Designing a minibinder against the antiterminator GlpP

The target was GlpP from Sulfobacillus, a glycerol-3-phosphate responsive antiterminator, and the starting design was a helical minibinder of 76 residues. All structures and binding effects described here were predicted by a model, and experiments might show something different.

Target sequence: MPVIIQAIRDPNQWQDLSPSSPCWVFILGGTIDSVAESVARLQRWGCKVFVHVDMVKGLNGDFEGIRFFQEFAAPDGIITTHPYTITHAKKLGLAAIQRIFLLDSQSVESGIQQIAHVDADAVEVLPGLLPVLIRYLCQRIAKPLIAGGLITTTEHVAGALNAGAISVSTSSQRLWHQSWDRASLTAPHQSNQYQEG

Starting binder sequence: MSIKELFIEDIMKDEELKEIYEKSRELNKAGKYKELIEYFEKIKKKDISPLHLVVLIMSIIDGVKVLKDYLKKLMQ

Structure prediction before any mutation:
Amino acid sequence: MPVIIQAIRDPNQWQDLSPSSPCWVFILGGTIDSVAESVARLQRWGCKVFVHVDMVKGLNGDFEGIRFFQEFAAPDGIITTHPYTITHAKKLGLAAIQRIFLLDSQSVESGIQQIAHVDADAVEVLPGLLPVLIRYLCQRIAKPLIAGGLITTTEHVAGALNAGAISVSTSSQRLWHQSWDRASLTAPHQSNQYQEG
Amino acid sequence: MSIKELFIEDIMKDEELKEIYEKSRELNKAGKYKELIEYFEKIKKKDISPLHLVVLIMSIIDGVKVLKDYLKKLMQ
């Protein structure tokens, strides 16, 4: 898992990406054809490419839609907000990331229950810049957590990782092109007092 | 301790965050959602981090669809 996952909303933005190793890319929009072209190109760079299928124009999230997309575009996995789409992807042997918006205290608690019952390989939680939220979730879920949304500074990245996120998804090109060292970002400091385990 | 209690605890430690919380709560209770969004946009421009904006939204505005939609759009 890279420290930074490079998130693009336009699949044609692949030219602006940094092909760092390990390279993971989230494609958060486009059409079926433009997404498939970008997947193939980024995979040739050696990147792992995940596609947010809810945001792909012309693609249904039902079983046949996901089966078609697996065959047509062959992404490394999919991203979706819908538990039923996670189920379809897993039946097809695709890696699946559940994207969860946590916008109030009720959605945080229901999100924890949903994470426990949905068979996703990892979760992406938005907003990702709240260390208190990330830590609260990491203490209560048993899945890898990716912090996403509103992350634009190195301090945001460090805060999410120190709170327990395994990676940070960002559309900030400045953050893509920086050199990242996970060990130095997660070193113990006074703001992180929970060190057991 | 609940997530809401943890956020409120952090807010009350900082006089600037406390003021943002009280202003946001006042606008929300009055149903002045356009003014609340405009207020958040001004905070964002004045070097107050998106962290403070999101914390206040999560702590104050449970269940207000227009503000949840606004925050969701910002994160996409």
């Amino acid at each position: 898992m890279p420290v930074i996952i490079q998130a693009i909303r336009d699949p044609n933005q692949w030219q602006d990406l940094s092909p760092s190793s390990p390279c993971w890319v989230f494609i958060l929009g486009g059409t079926i054809d433009s997404v498939a072209e970008s997947v193939a190109r980024l995979q040739r760079w050696g990147c792992k490419v995940f596609v947010h299928v809810d945001m792909v124009k012309g693609l249904n999230g039902d079983f046949e839609g996901i089966r078609f997309f697996q065959e047509f575009a062959a992404p490394d996995g999919i991203i979706t907000t819908h538990p039923y789409t996670i189920t379809h992807a897993k039946k097809l042997g695709l890696a699946a990331i559940q994207r969860i918006f946590l916008l109030d205290s009720q959605s945080v608690e229901s999100g924890i229950q949903q994470i426990a019952h949905v068979d996703a390989d990892a979760v992406e939680v938005l907003p990702g810049l709240l260390p208190v939220l990330i830590r609260y979730l990491c203490q209560r879920i048993a899945k890898p957590l990716i912090a996403g949304g509103l992350i634009t500074t190195t301090e945001h990245v460090a805060g999410a990782l120190n709170a327990g996120a395994i990676s940070v998804s960002t559309s900030s090109q400045r953050l893509w092109h920086q050199s990242w060292d996970r060990a130095s970002l997660t070193a113990p400091h006074q703001s992180n007092q929970y060190q057991e385990g | 301790m609940s997530i809401k209690e943890l956020f409120i605890e952090d807010i009350m430690k900082d006089e600037e965050l406390k003021e943002i919380y009280e202003k946001s709560r006042e606008l929300n209770k009055a149903g002045k959602y356009k003014e609340l969004i405009e207020y958040f946009e001004k905070i964002k421009k004045k070097d107050i981090s998106p962290l403070h904006l999101v914390v206040l939204i999560m702590s104050i505005i449970d269940g207000v669809k227009v503000l949840k939609d606004y925050l969701k759009k910002l994160m996409q």

The site on the target was largely hydrophobic. It included F101, L102 and L126 in strands, L103, P127, L129, L130 and L150 in loops, and V108, V132, L133 and Y136 in helices. Among its polar residues were R9, D104, S105, T152, T153 and H156. The binder faced this surface with helices 1, 4 and 5. Each variant was made from the best design so far, called the reference, and compared with it.

The first variant combined D10→E in helix 1 with S49→N and L53→I in helix 4. D10 had only grazed target V132, S49 had grazed target H156, and L53 had no lasting contact. The variant was expected to be a stronger binder and became the reference. The longer E10 lay against V132, N49 came lightly against target T152, T153 and H156, and I53 still made no consistent contact. The binder also shifted, so that its H52 and L56 took over from L51 on target L129 and L130. The gain could not be assigned to any one substitution.

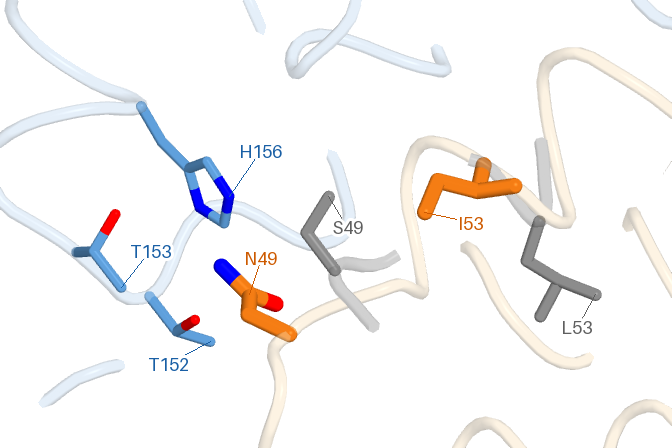
S49→N and L53→I near target T152, T153 and H156, with old side chains in gray, new ones in orange and target residues in blue. Throughout, dashed lines are the polar contacts of just the one model drawn; the discussion ignores those that don't recur across predictions.

S24→A removed a hydroxyl group in helix 2, where the serine had no regular contact with the target. The substitution was predicted to be deleterious and was dropped. A24 made no contact either, yet the binder moved: its L51 returned to target L129 and L130 in place of H52 and L56, and its D62 approached the like charge of target D104. That repulsion may have contributed, but the contacts did not explain why the binder moved.

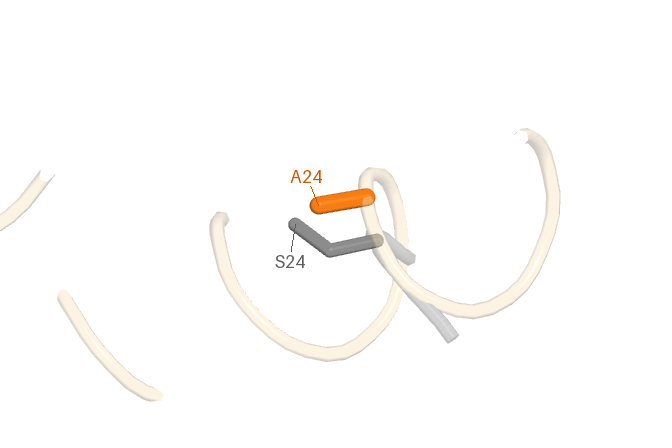
S24→A, with no target residue near enough to be drawn.

N49→S restored the original serine at a position where asparagine brushed target T152, T153 and H156. This variant was expected to be a weaker binder, so N49 stayed. Although S49 formed a hydrogen bond to H156, binder E10 lost its contact with target V132, and binder M75 its contact with target L103. The new hydrogen bond apparently did not make up for the lost packing.

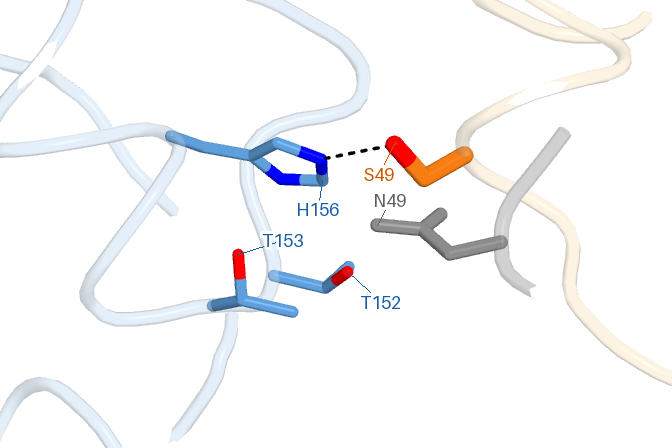
N49→S beside target T152, T153 and H156.

In helix 4, P50→L replaced a proline that had no persistent contact with the target. The change was predicted to be beneficial and was carried forward. L50 did not engage the target, but binder K4, N49 and M75 gained contacts with target S105, H156 and G149, respectively, while binder L6 left V132 and H52 left L129. Proline restricts the backbone, so its removal may have let the beginning of the helix settle differently.

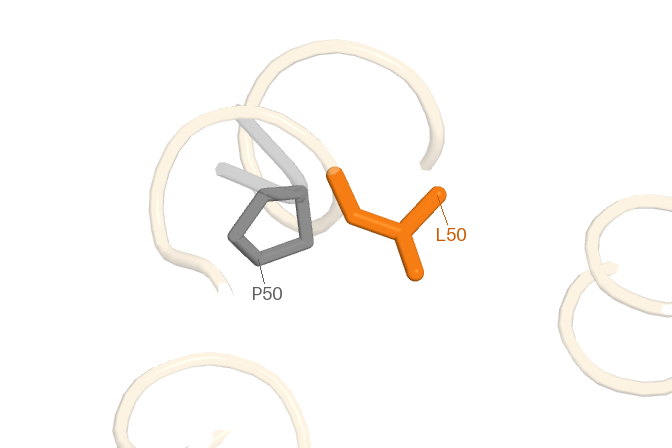
P50→L, with no target residue within drawing distance.

I57→S put a small polar side chain in place of an isoleucine that just reached target L130. The prediction was for a weaker binder, and the reference was retained. S57 had no steady hold on the target. Elsewhere, binder K4 left target S105, F7 left V132, and N49 exchanged a hydrogen bond to T152 for one to H156, although L6 regained V132. In this background, the cost may have come from these rearrangements as much as from the small contact lost at position 57.

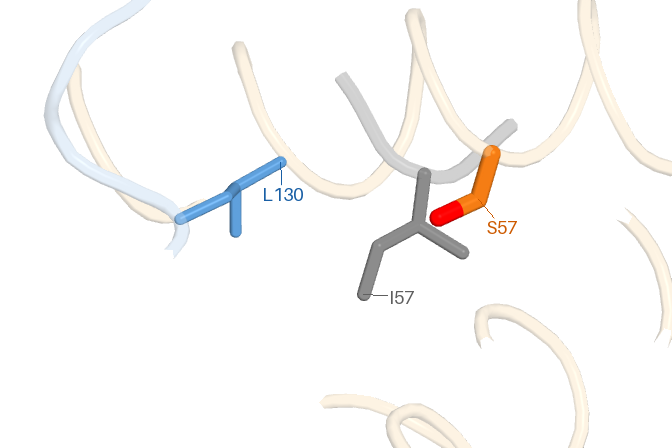
I57→S next to target L130.

The next variant carried K4→T, F7→S and S59→N. K4 had rested on target S105, F7 had covered L130, V132 and L133, and S59 had made a hydrogen bond to the backbone of L103. Together the substitutions were predicted to be strongly deleterious, and none was kept. N59 preserved the hydrogen bond and also touched D104, but T4 and S7 lost their grip on the target, and binder L74 and M75 came away from target L150. Serine cannot cover a hydrophobic patch as phenylalanine does, which made F7→S a plausible cause, though it was not tested alone.

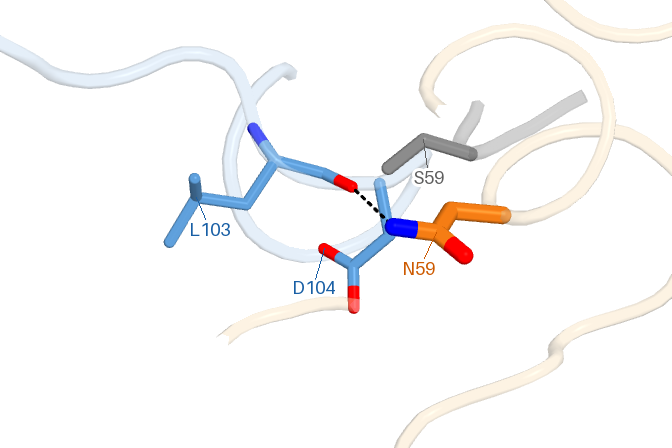
S59→N with target L103 and D104.

I53→A shortened a helix 4 side chain that by now lay against target L130. The resulting design was expected to be a much stronger binder and became the reference. A53 only skimmed L129 and L130, and binder I60 and M75 lost contacts with target S105 and L103, respectively, so added contacts did not account for the gain. Alanine may have let the helix sit more comfortably against the target loop, and it also favors a helical backbone more than the β-branched isoleucine does.

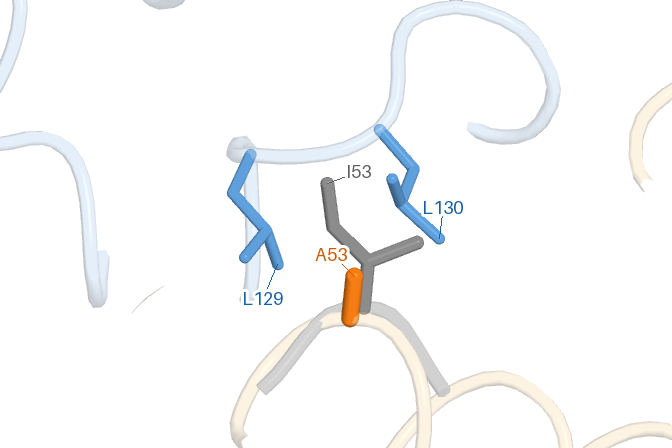
I53→A facing target L129 and L130.

L71→V, M75→K and Q76→D altered the binder's C-terminal end. L71 had contacted target L103, M75 had nestled among F101, L126, P127, G149 and L150, and Q76 had made a backbone hydrogen bond to R9. A far weaker binder was predicted, and the variant was discarded. It could not be placed on the target with confidence, so its contacts were unknown. Putting a charged lysine into the methionine's hydrophobic pocket was a likely problem, but the other substitutions could have shared the blame.

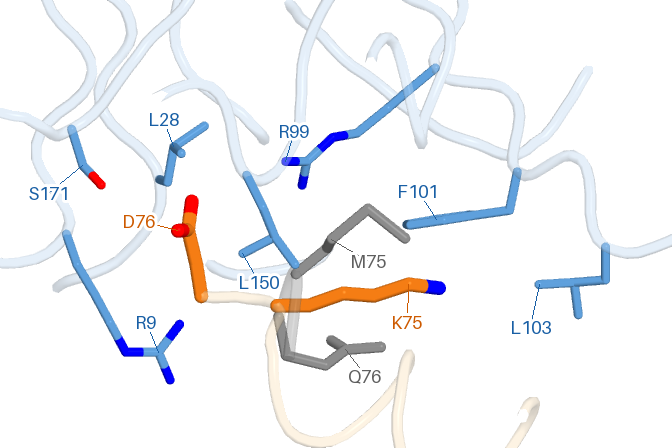
M75→K and Q76→D, with target residues including R9, F101, L103 and L150.

Another variant combined I3→A, A53→L and M75→Q. I3 had packed against target S105, V108, L133 and Y136, A53 had lightly touched L129 and L130, and M75 had occupied the pocket between F101 and L150. This set was predicted to be severely deleterious and was rejected. Again no reliable binding arrangement emerged. The variant reduced hydrophobic packing potential at both ends of the binder and restored bulk at position 53, and any of these changes might have contributed.

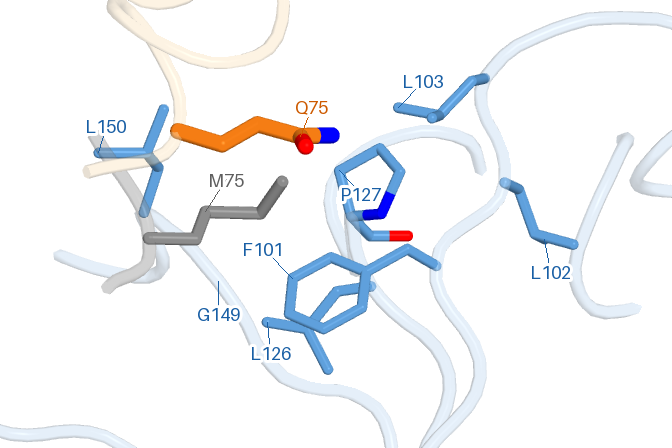
M75→Q among target residues including F101, L126, P127 and L150.

L56→A, I57→S, D62→F and K72→I were then introduced together. L56 had lain on target P127 and L130, I57 on L130 and K72 on F101, while D62 had no stable contact. The combination was predicted to be beneficial, and all four substitutions entered the reference. A56 still reached P127 and L130, S57 grazed L130, F62 made no lasting contact, and I72 settled on L103. Binder I60 traded target L103 for L133 and formed a backbone-to-backbone hydrogen bond with S105, and binder L71 gained P127. Smaller side chains may have let helix 4 approach more closely, but no substitution could be credited individually. I57→S had been unfavorable alone, so either its effect depended on its neighbors or the other changes outweighed it.

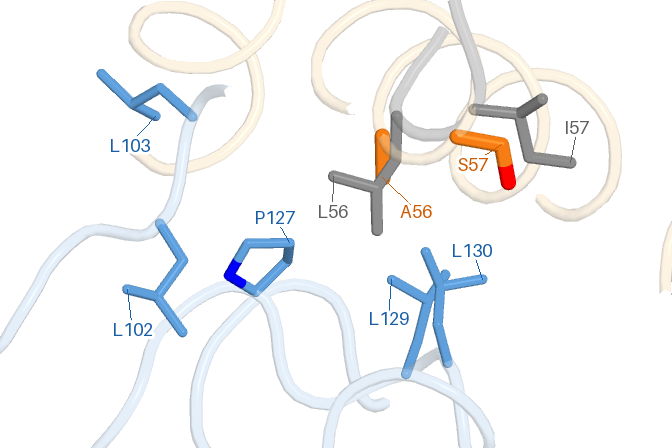
L56→A and I57→S near target residues including P127, L129 and L130.

I60→L exchanged one isomer for another at a position that touched target D104 and L133 and had a backbone hydrogen bond with S105. The exchange was predicted to be neutral, and I60 remained. L60 kept D104 and the hydrogen bond, while resting on S105 instead of L133. A bond between backbones can survive a change of side chain, which may explain the tolerance.

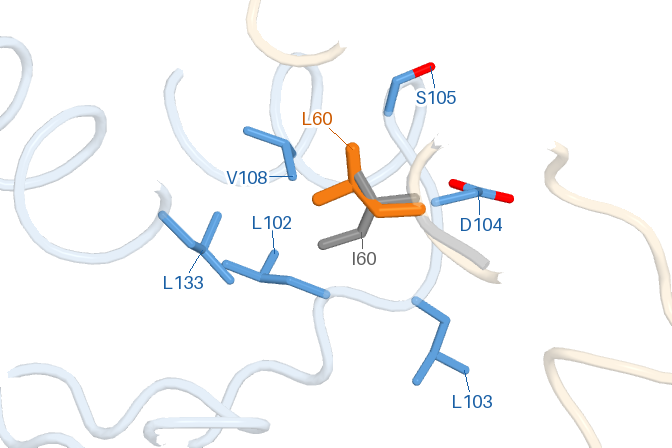
I60→L with target residues including D104, S105 and L133.

I3→A and F7→V in helix 1 were combined with H52→I and A56→Y in helix 4. I3 had contacted target S105, V108, L133 and Y136, F7 had spanned L130, V132 and L133, H52 had touched L150, and A56 had met P127 and L130. The variant was expected to be a weaker binder and was set aside. I52 added L129, and Y56 added packing on L102 and L133 and hydrogen bonds to the backbones of L102 and P127. However, A3 retained only Y136, V7 scarcely reached L130 and V132, and binder N49 lost its hydrogen bond to target T152. The losses in helix 1 may have outweighed the gains, or tyrosine may have crowded helix 4.

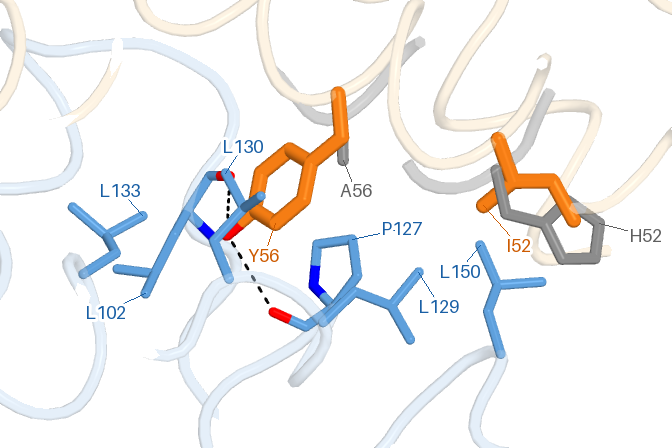
A56→Y and H52→I with target L102, P127, L129, L130, L133 and L150.

F7→L, made alone, replaced the ring that lay across target L130, V132 and L133. Predicted binding was essentially unchanged, and the reference kept F7. L7 packed only against V132. A fairly large aliphatic side chain therefore seemed sufficient here, without an aromatic ring.

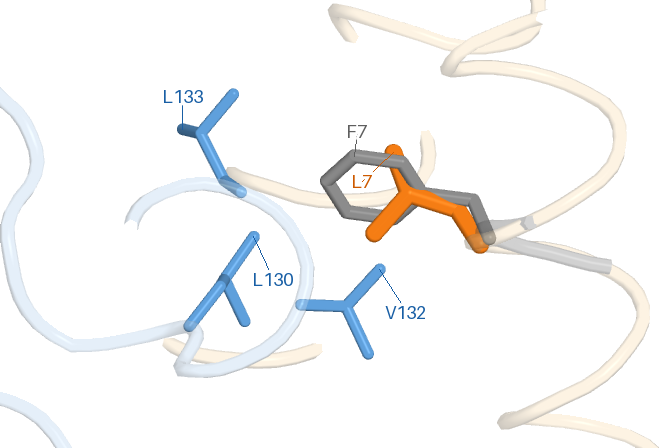
F7→L opposite target L130, V132 and L133.

E9→K reversed the charge of a helix 1 residue that had no sustained contact with the target. The reversal was predicted to be neutral and was not adopted. K9 also stayed clear of the target, which probably explained why its charge mattered little.

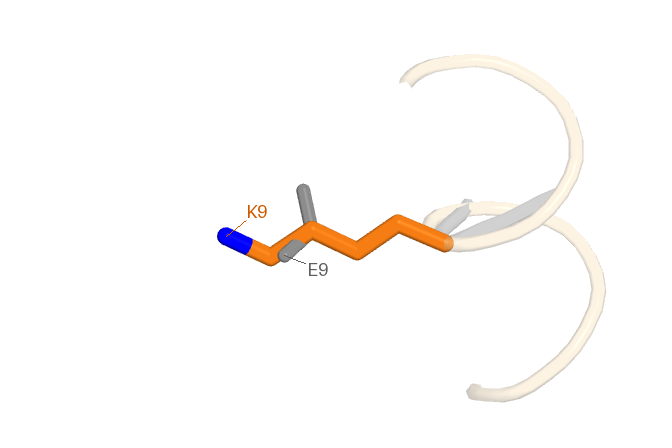
E9→K, shown without target residues because none lay close enough.

K68→R changed a helix 5 lysine that packed against target L103 and D104 and formed a salt bridge with D104. The variant was expected to bind about as well as the reference, which kept K68. R68 reproduced both the packing and the salt bridge, suggesting that either long, positively charged side chain could serve.

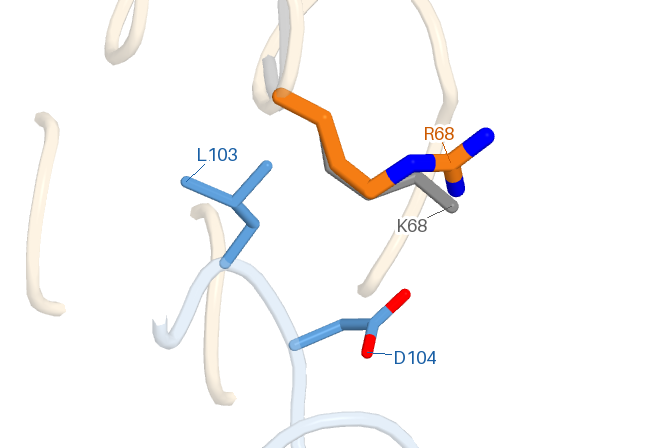
K68→R beside target L103 and D104.

L6→E placed a charge where leucine had leaned on target Y136. This substitution was predicted to be neutral, and L6 was retained. E6 still lay against Y136, perhaps using its methylene groups while its carboxylate remained in solvent.

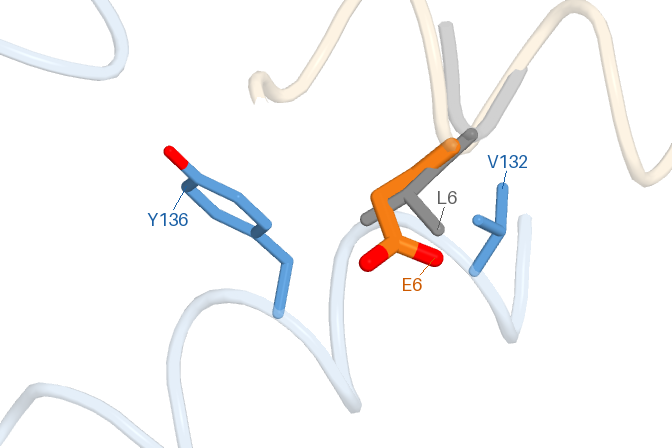
L6→E near target V132 and Y136.

The best design overall was thus the reference established by L56→A, I57→S, D62→F and K72→I, which also carried D10→E, S49→N, P50→L and, by way of isoleucine, L53→A. It was expected to be a much stronger binder than the starting design, and its interface was modelled with confidence.

Final binder sequence: MSIKELFIEEIMKDEELKEIYEKSRELNKAGKYKELIEYFEKIKKKDINLLHAVVASMSIIFGVKVLKDYLIKLMQ

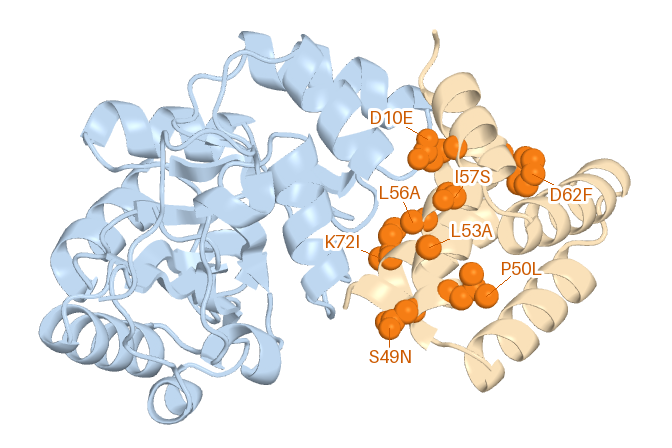
The final complex, with the target in pale blue, the binder in pale orange and side chains that differ from the start as orange spheres.

For this target, the predictions favored hydrophobic packing at both ends of the binder. I3 covered target V108, L133 and Y136, and F7 covered L130, V132 and L133, with leucine an acceptable alternative at position 7. L71 and I72 met target L103, and M75 filled the pocket of F101, L126, P127 and L150. Variants with small side chains at positions 3 or 7, or polar ones at 75, fared worse, although each contained other substitutions.

Between these ends, the predictions favored small side chains facing target P127, L129 and L130, most clearly alanine at binder position 53 and, only as part of a combination, alanine at 56. They also preferred leucine to proline at 50, serine to alanine at 24, and asparagine to serine at 49, where it came to form a hydrogen bond with target T152. Binder S59 and the backbone at position 60 bonded to the target backbone at L103 and S105, and either lysine or arginine at 68 paired with target D104. The changes to avoid, on these predictions, were thinning or charging the main hydrophobic anchors and returning bulk to position 53.